Side-chain replacements at the interface of a nanobody and a LysR family regulator

The nanobody covers a mostly helical surface of its target, a LysR family transcriptional regulator from Hyphomicrobiales. Two helices contribute a small hydrophobic patch of leucine, alanine and isoleucine, bordered by glutamates and aspartates, with arginines at one edge. All structures and effects described here are computed, and none has been measured experimentally.

Target sequence: MAALVQTLAVAEHLNFRHAANALGIAQSSVSARVKALEEDLGILLFERHARGVRLTEAGRHFIEQVATGIDQLDHAVRTAGMAGCASASMP

Starting nanobody sequence: QVQLVESGGGLVQAGDSLRLSCAASGRTDSLSSAAWFRQAPGKEREFVAAIRLHAGSTYYADSVRGRFTISKDNAKNTVNLRMNSLKSEDTAIYYCAATEGVPLRGIDTADRYDYWGQGTQVTVSS

Predicted starting complex, target first:
């Protein structure tokens, strides 16, 4: 899971250089982290072709599930803020 | 290339239901998300609903939550918007949109969508 940030950026931009620019890191670092995640999962998430990068079928299923989870976390945070959920655990 | 064509708009009365369809053609297997936006006269385009095409998760604007349902039909290559309990404020041109990248934030933001249909008019009379 360590390479997830870089992988999500590539999935959003469909371009390794644009993802690297958005993250402020070297493209080679993005490529290495994505490859490491693919090896850990045992599936290819991206494929290259003449016009750039696209997600594989397995990649779309995986990345969309991750994005859904992030959306749910974002919603939980926004809802807690809107509800004024200041817990009694504050020092 | 992906082309999107909306259908199903029309004139209905408040309280009625209507079903919009968005037919996709071309390289549709590369799409990751689809959405509906709407624009009323004199207003900015606003988000209505979105779906992640492979995860199946759905997203709604607060103004339509509980009344509208977005779904997909893989066999027909369509994304549908079922609109129940229509109100006069739902009157707008409805646009279908889609994208190949996976939006992490801003699935409700028009800038995230690469492909757009020409729109279909929905008019709700009181």
């Amino acid at each position: 899971m360590a390479a997830l940030v870089q992988t999500l950026a590539v999935a959003e931009h469909l371009n390794f250089r644009h993802a690297a620019n958005a993250l402020g890191i070297a493209q080679s670092s993005v490529s290495a982290r994505v490859k490491a995640l693919e090896e850990d999962l045992g599936i290819l998430l991206f494929e290259r072709h003449a016009r750039g990068v696209r997600l594989t079928e397995a990649g779309r299923h995986f990345i969309e599930q991750v994005a859904t989870g992030i959306d749910q976390l974002d919603h939980a945070v926004r809802t807690a803020g809107m509800a004024g959920c200041a817990s009694a655990s504050m020092p | 290339q992906v082309q999107l064509v909306e259908s199903g708009g029309g004139l209905v009365q408040a309280g009625d239901s209507l079903r919009l369809s968005c037919a996709a053609s071309g390289r549709t297997d590369s799409l990751s998300s689809a959405a509906w936006f709407r624009q009323a006269p004199g207003k900015e385009r606003e988000f209505v609903a979105a779906i992640r095409l492979h995860a199946g998760s759905t997203y709604y604007a607060d103004s339509v939550r509980g009344r509208f349902t977005i779904s997909k039909d893989n066999a027909k290559n369509t994304v549908n918007l079922r609109m129940n309990s229509l109100k006069s404020e739902d009157t707008a041109i409805y646009y279908c949109a889609a994208t190949e990248g996976v939006p992490l934030r801003g699935i409700d933001t028009a800038d995230r969508y690469d492909y757009w249909g020409q729109g279909t008019q929905v008019t709700v009379s009181s």

In the starting design, the binder's CDR2 loop lies along the helix that carries target R60, E64, T68 and D71. CDR3 covers target L8, A11 and I63 and forms salt bridges to target E12 and D74. Each variant is made from and compared with the baseline, the best design up to that point.

The first variant, V102D, replaces a CDR3 valine that rests against target A11 and I63 and shares a backbone hydrogen bond with A11. It is predicted to diminish binding greatly. No reliable bound arrangement emerges, probably because a carboxylate is costly to bury among nonpolar side chains, especially with target glutamates nearby.

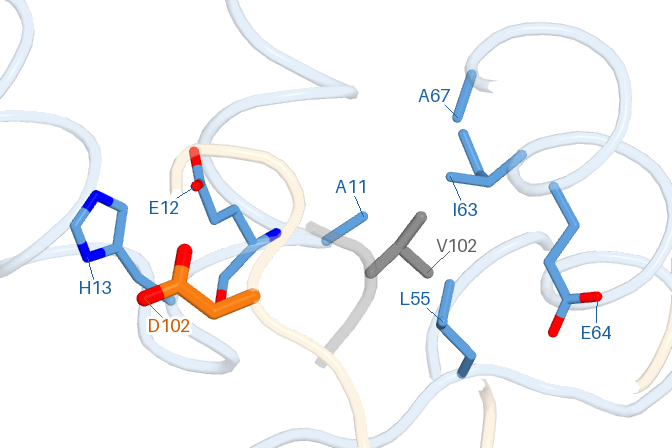
V102D is overlaid on the baseline pose near target A11, I63 and E64, with the old side chain gray, the new one orange and target residues blue. Dashes in these pictures mark polar contacts in a single prediction; the discussion ignores those that don't recur across predictions.

Y59T+G101S+V102Q changes the same valine, a neighboring glycine that grazes target A11, E12 and L14, and a CDR2 tyrosine that hydrogen-bonds to target D71. Predicted binding diminishes sharply, and the nanobody cannot be placed with confidence. A polar glutamine on the hydrophobic patch is a plausible cause, although the shorter threonine may also fail to reach D71.

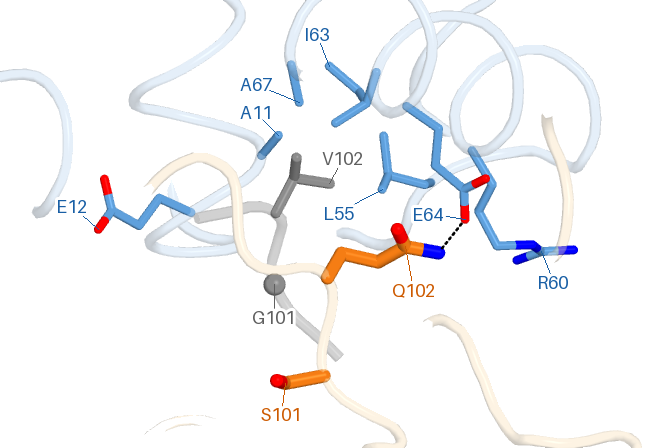
V102Q and G101S are shown with target A11, E12, I63 and E64.

In S32N+V102A, the valine becomes alanine, and a CDR1 serine that lightly touches target E64 becomes asparagine. The pair is expected to diminish binding severely. The model gives no dependable complex. Alanine may be too small to fill the space beside target I63, but the asparagine could also be responsible.

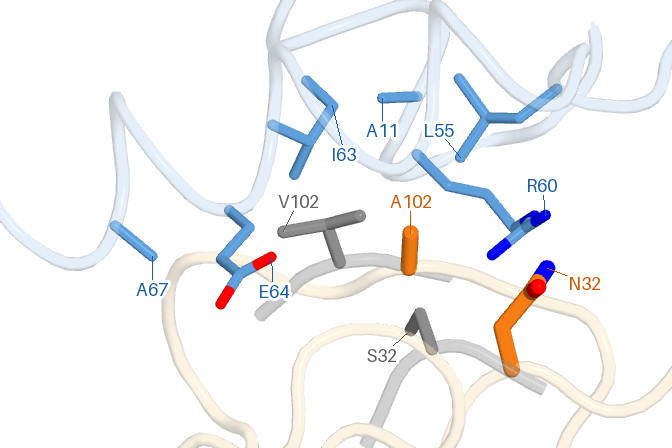
V102A and S32N appear beside target A11, R60, I63 and E64.

R27K+L104P+R105H replaces an arginine near the like-charged target R54, a leucine lying against target L8, and an arginine paired with target D74. This combination is predicted to diminish binding markedly, leaving the binder's position uncertain. Proline may distort CDR3, and a shorter, mostly neutral histidine is unlikely to sustain the salt bridge.

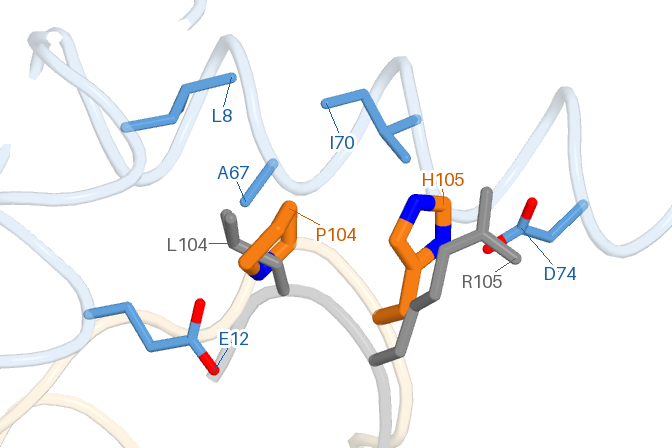
L104P and R105H are shown with target L8, E12, I70 and D74.

H54Y+L104I alters that leucine on target L8 and a CDR2 histidine that contacts target R60 and hydrogen-bonds to target E64. The variant is predicted to boost binding and becomes the baseline. The tyrosine gives up the side-chain hydrogen bond to E64, keeps the backbone one and reaches target H61, while the isoleucine touches target E12 as well as L8. Broader packing probably helps, though either replacement could supply the gain.

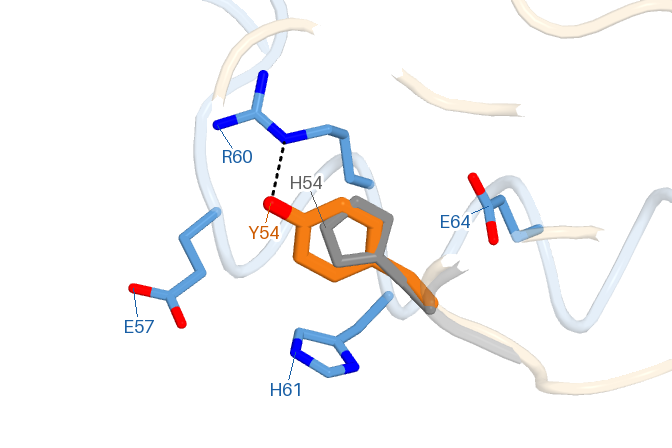
H54Y is shown among target E57, R60, H61 and E64.

S57V exchanges a CDR2 serine that touches and hydrogen-bonds to target T68. Computed binding is much diminished. The valine still meets T68 but cannot form the hydrogen bond. Binder L53 also loses its backbone bond to target E64, and binder V102 its packing against target A11. The serine hydroxyl therefore seems to help seat the whole loop.

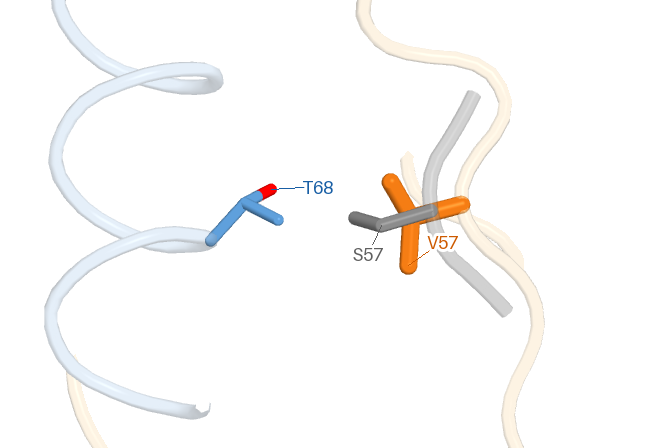
S57V is shown next to target T68.

S30N+L31I+R52P changes two CDR1 residues that skim target R60, along with a CDR2 arginine that lies on target A67 and forms a salt bridge with target D71. The set is predicted to diminish binding substantially. No trustworthy pose results, plausibly because proline removes the charge pair and constrains the backbone of CDR2.

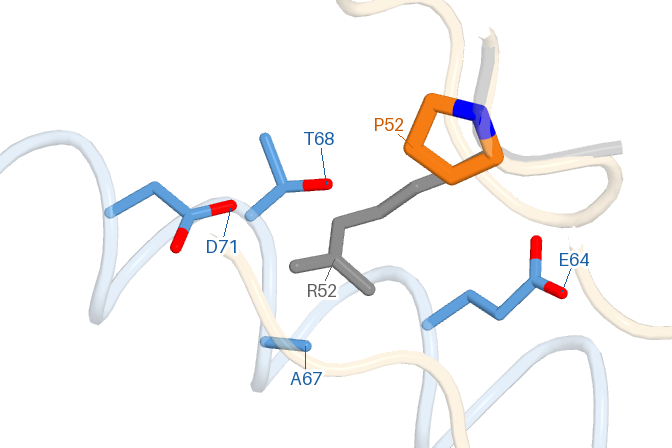
R52P is overlaid on the baseline pose beside target E64, A67, T68 and D71.

S32L+Y54H replaces the serine at the fringe of target E64 and returns the tyrosine on target R60, H61 and E64 to histidine. Modelled binding diminishes steeply. The leucine gains contacts with target L55, R60 and E64, and the histidine stays on R60 and E64, but binder V102 loses its backbone bond to target A11 and its contact with E64. The bulkier leucine may displace CDR3, an effect that cannot be separated from the loss of the tyrosine.

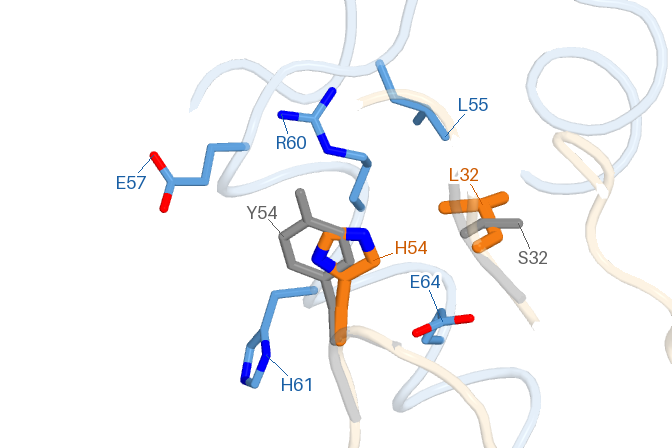
Y54H and S32L appear with target L55, R60, H61 and E64.

D29N+Y59D+R112K involves an aspartate with a backbone hydrogen bond to target R60, the tyrosine on target D71, and an arginine paired with target E12. It is predicted to diminish binding. The lysine preserves the salt bridge, but the asparagine only brushes R60, the new aspartate has no stable partner, and binder L53 loses its bond to target E64. Placing a short acidic side chain opposite D71 probably trades a hydrogen bond for repulsion.

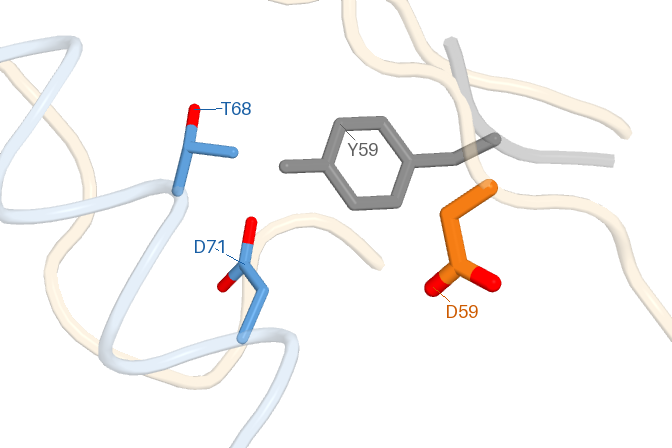
Y59D is shown with target T68 and D71.

D29E+S32T+T58F changes the aspartate bonded to target R60, the serine near target E64, and a CDR2 threonine with no persistent target contact. Together these replacements are predicted to boost binding, and all three enter the baseline. The glutamate keeps the backbone bond, the new threonine rests on R60, and the phenylalanine makes no lasting contact. Binder S33 gains a hydrogen bond to E64 and binder R105 reaches target I70, while binder V102 stops packing against target A11. Threonine's extra methyl group may fill a small gap by R60.

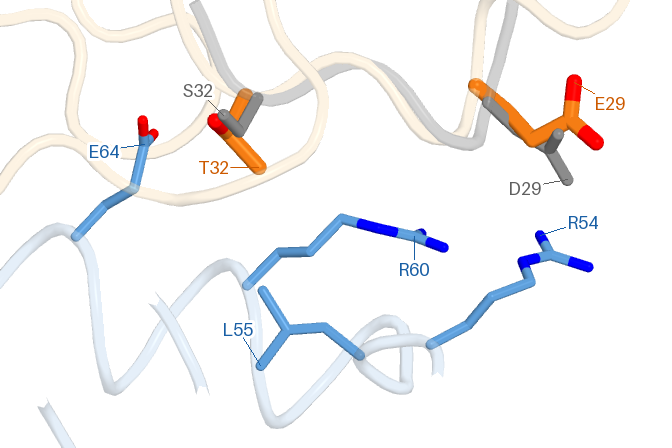
S32T and D29E are shown near target R54, L55, R60 and E64.

T32N alters only that threonine on target R60. The replacement is expected to diminish binding strongly. Asparagine makes just glancing contact with target L55, R60 and E64. Although binder I104 gains a contact with target A67, binder S33, R52 and L53 all lose interactions with E64. A compact, branched side chain here appears to support the network around that glutamate better than an amide does.

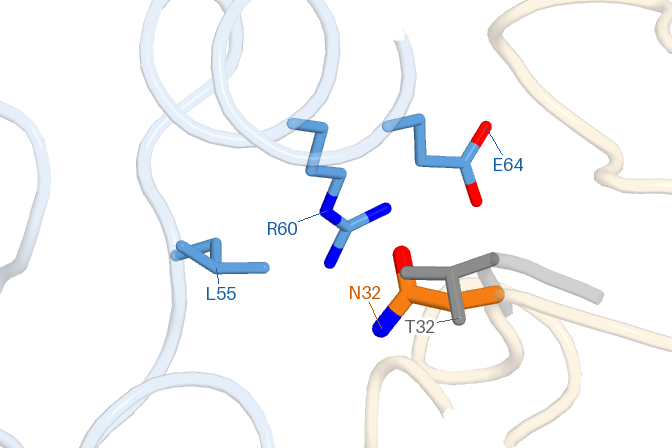
T32N appears beside target L55, R60 and E64.

E100Y replaces a CDR3 glutamate in marginal contact with target L14 and L55. It is predicted to boost binding and is carried forward. The tyrosine is equally peripheral, while binder Y59 gains a contact with target M90 and binder E29 loses its bond to target R60. These contacts do not clearly explain the gain, though removing a negative charge near an acidic surface may contribute.

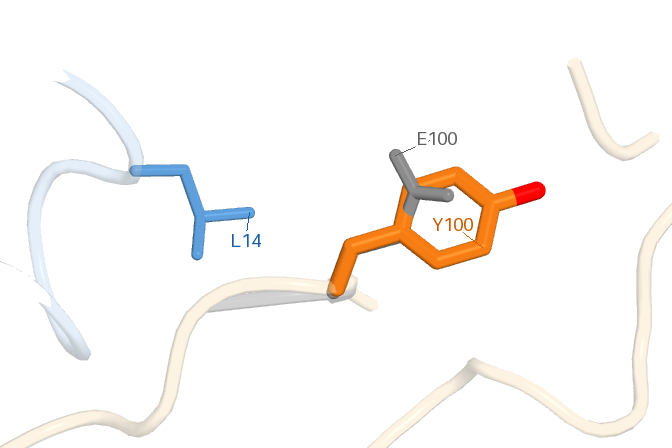
E100Y is shown with target L14.

T32G+R52Y+S57T changes the threonine on target R60, the arginine paired with target D71, and the serine bonded to target T68. Predicted binding is greatly diminished, and no well-defined complex forms. Threonine retains a hydroxyl at position 57, so the loss of the positive charge and of the side chain at position 32 are the likelier causes.

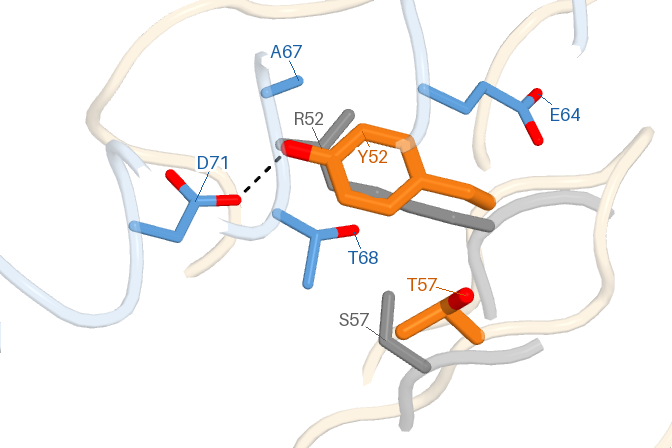
R52Y and S57T are shown along target E64, A67, T68 and D71.

S33R replaces a CDR1 serine that only brushes target E64 in the current baseline. The change is predicted to diminish binding drastically. The nanobody has no convincing placement, which suggests that arginine is too large for this site even though its charge complements the glutamate.

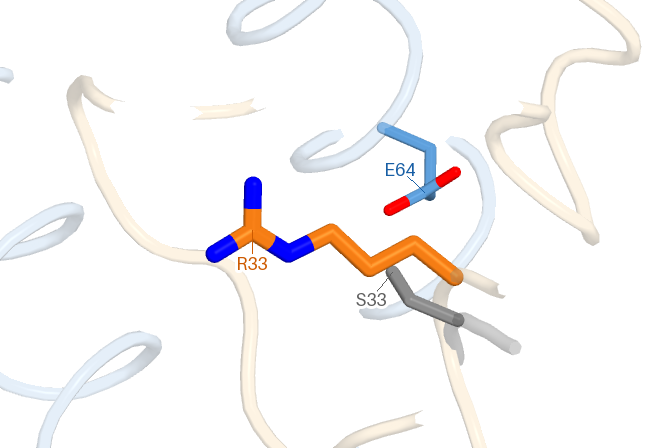
S33R is shown next to target E64.

Y54R+G101S alters the glycine near target A11, E12 and L14 and the tyrosine that covers target R60, H61 and E64, now with a hydrogen bond to R60. Computed binding diminishes by a wide margin. The nanobody adopts a different pose, in which the arginine bonds to the backbone of target E12 and the serine has no stable contact. Repulsion from R60 may drive the shift, and CDR3 may also need glycine's flexibility.

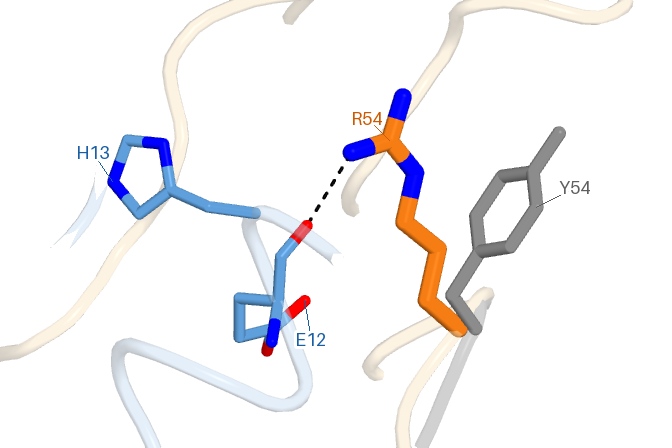
Y54R is shown near target E12 and H13, with the baseline binder overlaid on the new pose.

P103R+R105Y replaces a CDR3 proline that grazes target E12 and A67 and the arginine that lies on target I70 and pairs with target D74. The variant is predicted to diminish binding heavily. The new arginine bonds to the backbone of E12, and the tyrosine keeps the I70 contact without the salt bridge. Binder I104 exchanges its E12 contact for one with I70, and binder E29 regains its bond to target R60. The added contacts apparently cannot offset the lost charge pair or the lost rigidity of proline.

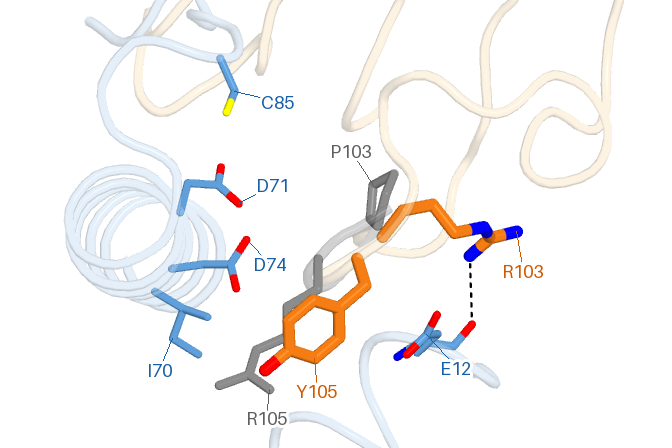
R105Y and P103R appear with target E12, I70, D71 and D74.

The best design overall is the baseline established by E100Y. It carries D29E+S32T+H54Y+T58F+E100Y+L104I, which together are predicted to boost binding greatly over the starting design, and its interface is modelled with confidence.

Final nanobody sequence: QVQLVESGGGLVQAGDSLRLSCAASGRTESLTSAAWFRQAPGKEREFVAAIRLYAGSFYYADSVRGRFTISKDNAKNTVNLRMNSLKSEDTAIYYCAATYGVPIRGIDTADRYDYWGQGTQVTVSS

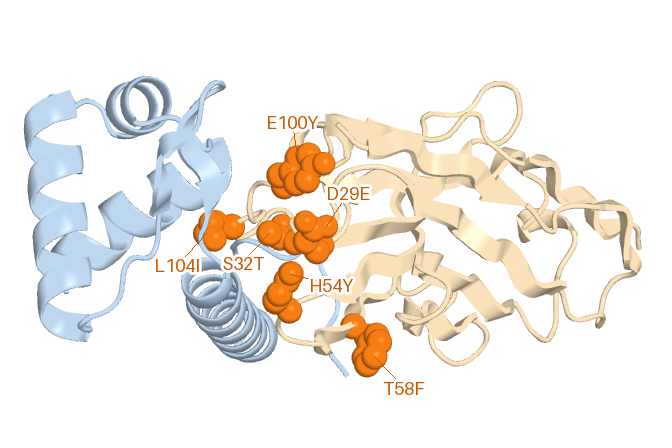
The final complex is shown with the target pale blue, the binder pale orange and the side chains that differ from the start as orange spheres.

Against this target, the predictions favor a binder that covers the hydrophobic patch with branched nonpolar side chains and meets the surrounding acids with positive charges and hydrogen bonds. In CDR3, V102 sits on target I63 with a backbone bond to target A11, and I104 sits on target L8. Binder R52, R105 and R112 pair with target D71, D74 and E12, respectively, and lysine also forms the last of these bridges. Along the helix under CDR2, the preferred binder residues are tyrosine at 54 over target R60 and H61, serine at 57 for target T68, and tyrosine at 59 for target D71. A compact threonine at 32 and a small residue at 33 appear to support the backbone bonds from CDR2 to target E64, and tyrosine is preferred to glutamate at 100.

The single replacements argue most directly against an acid at binder position 102, removal of the hydroxyl at 57, asparagine at 32 and arginine at 33. With less certainty, the combined replacements argue against proline at 52 or 104, an acid at 59, arginine at 54, and any added contact that costs a salt bridge or the backbone bond to target A11.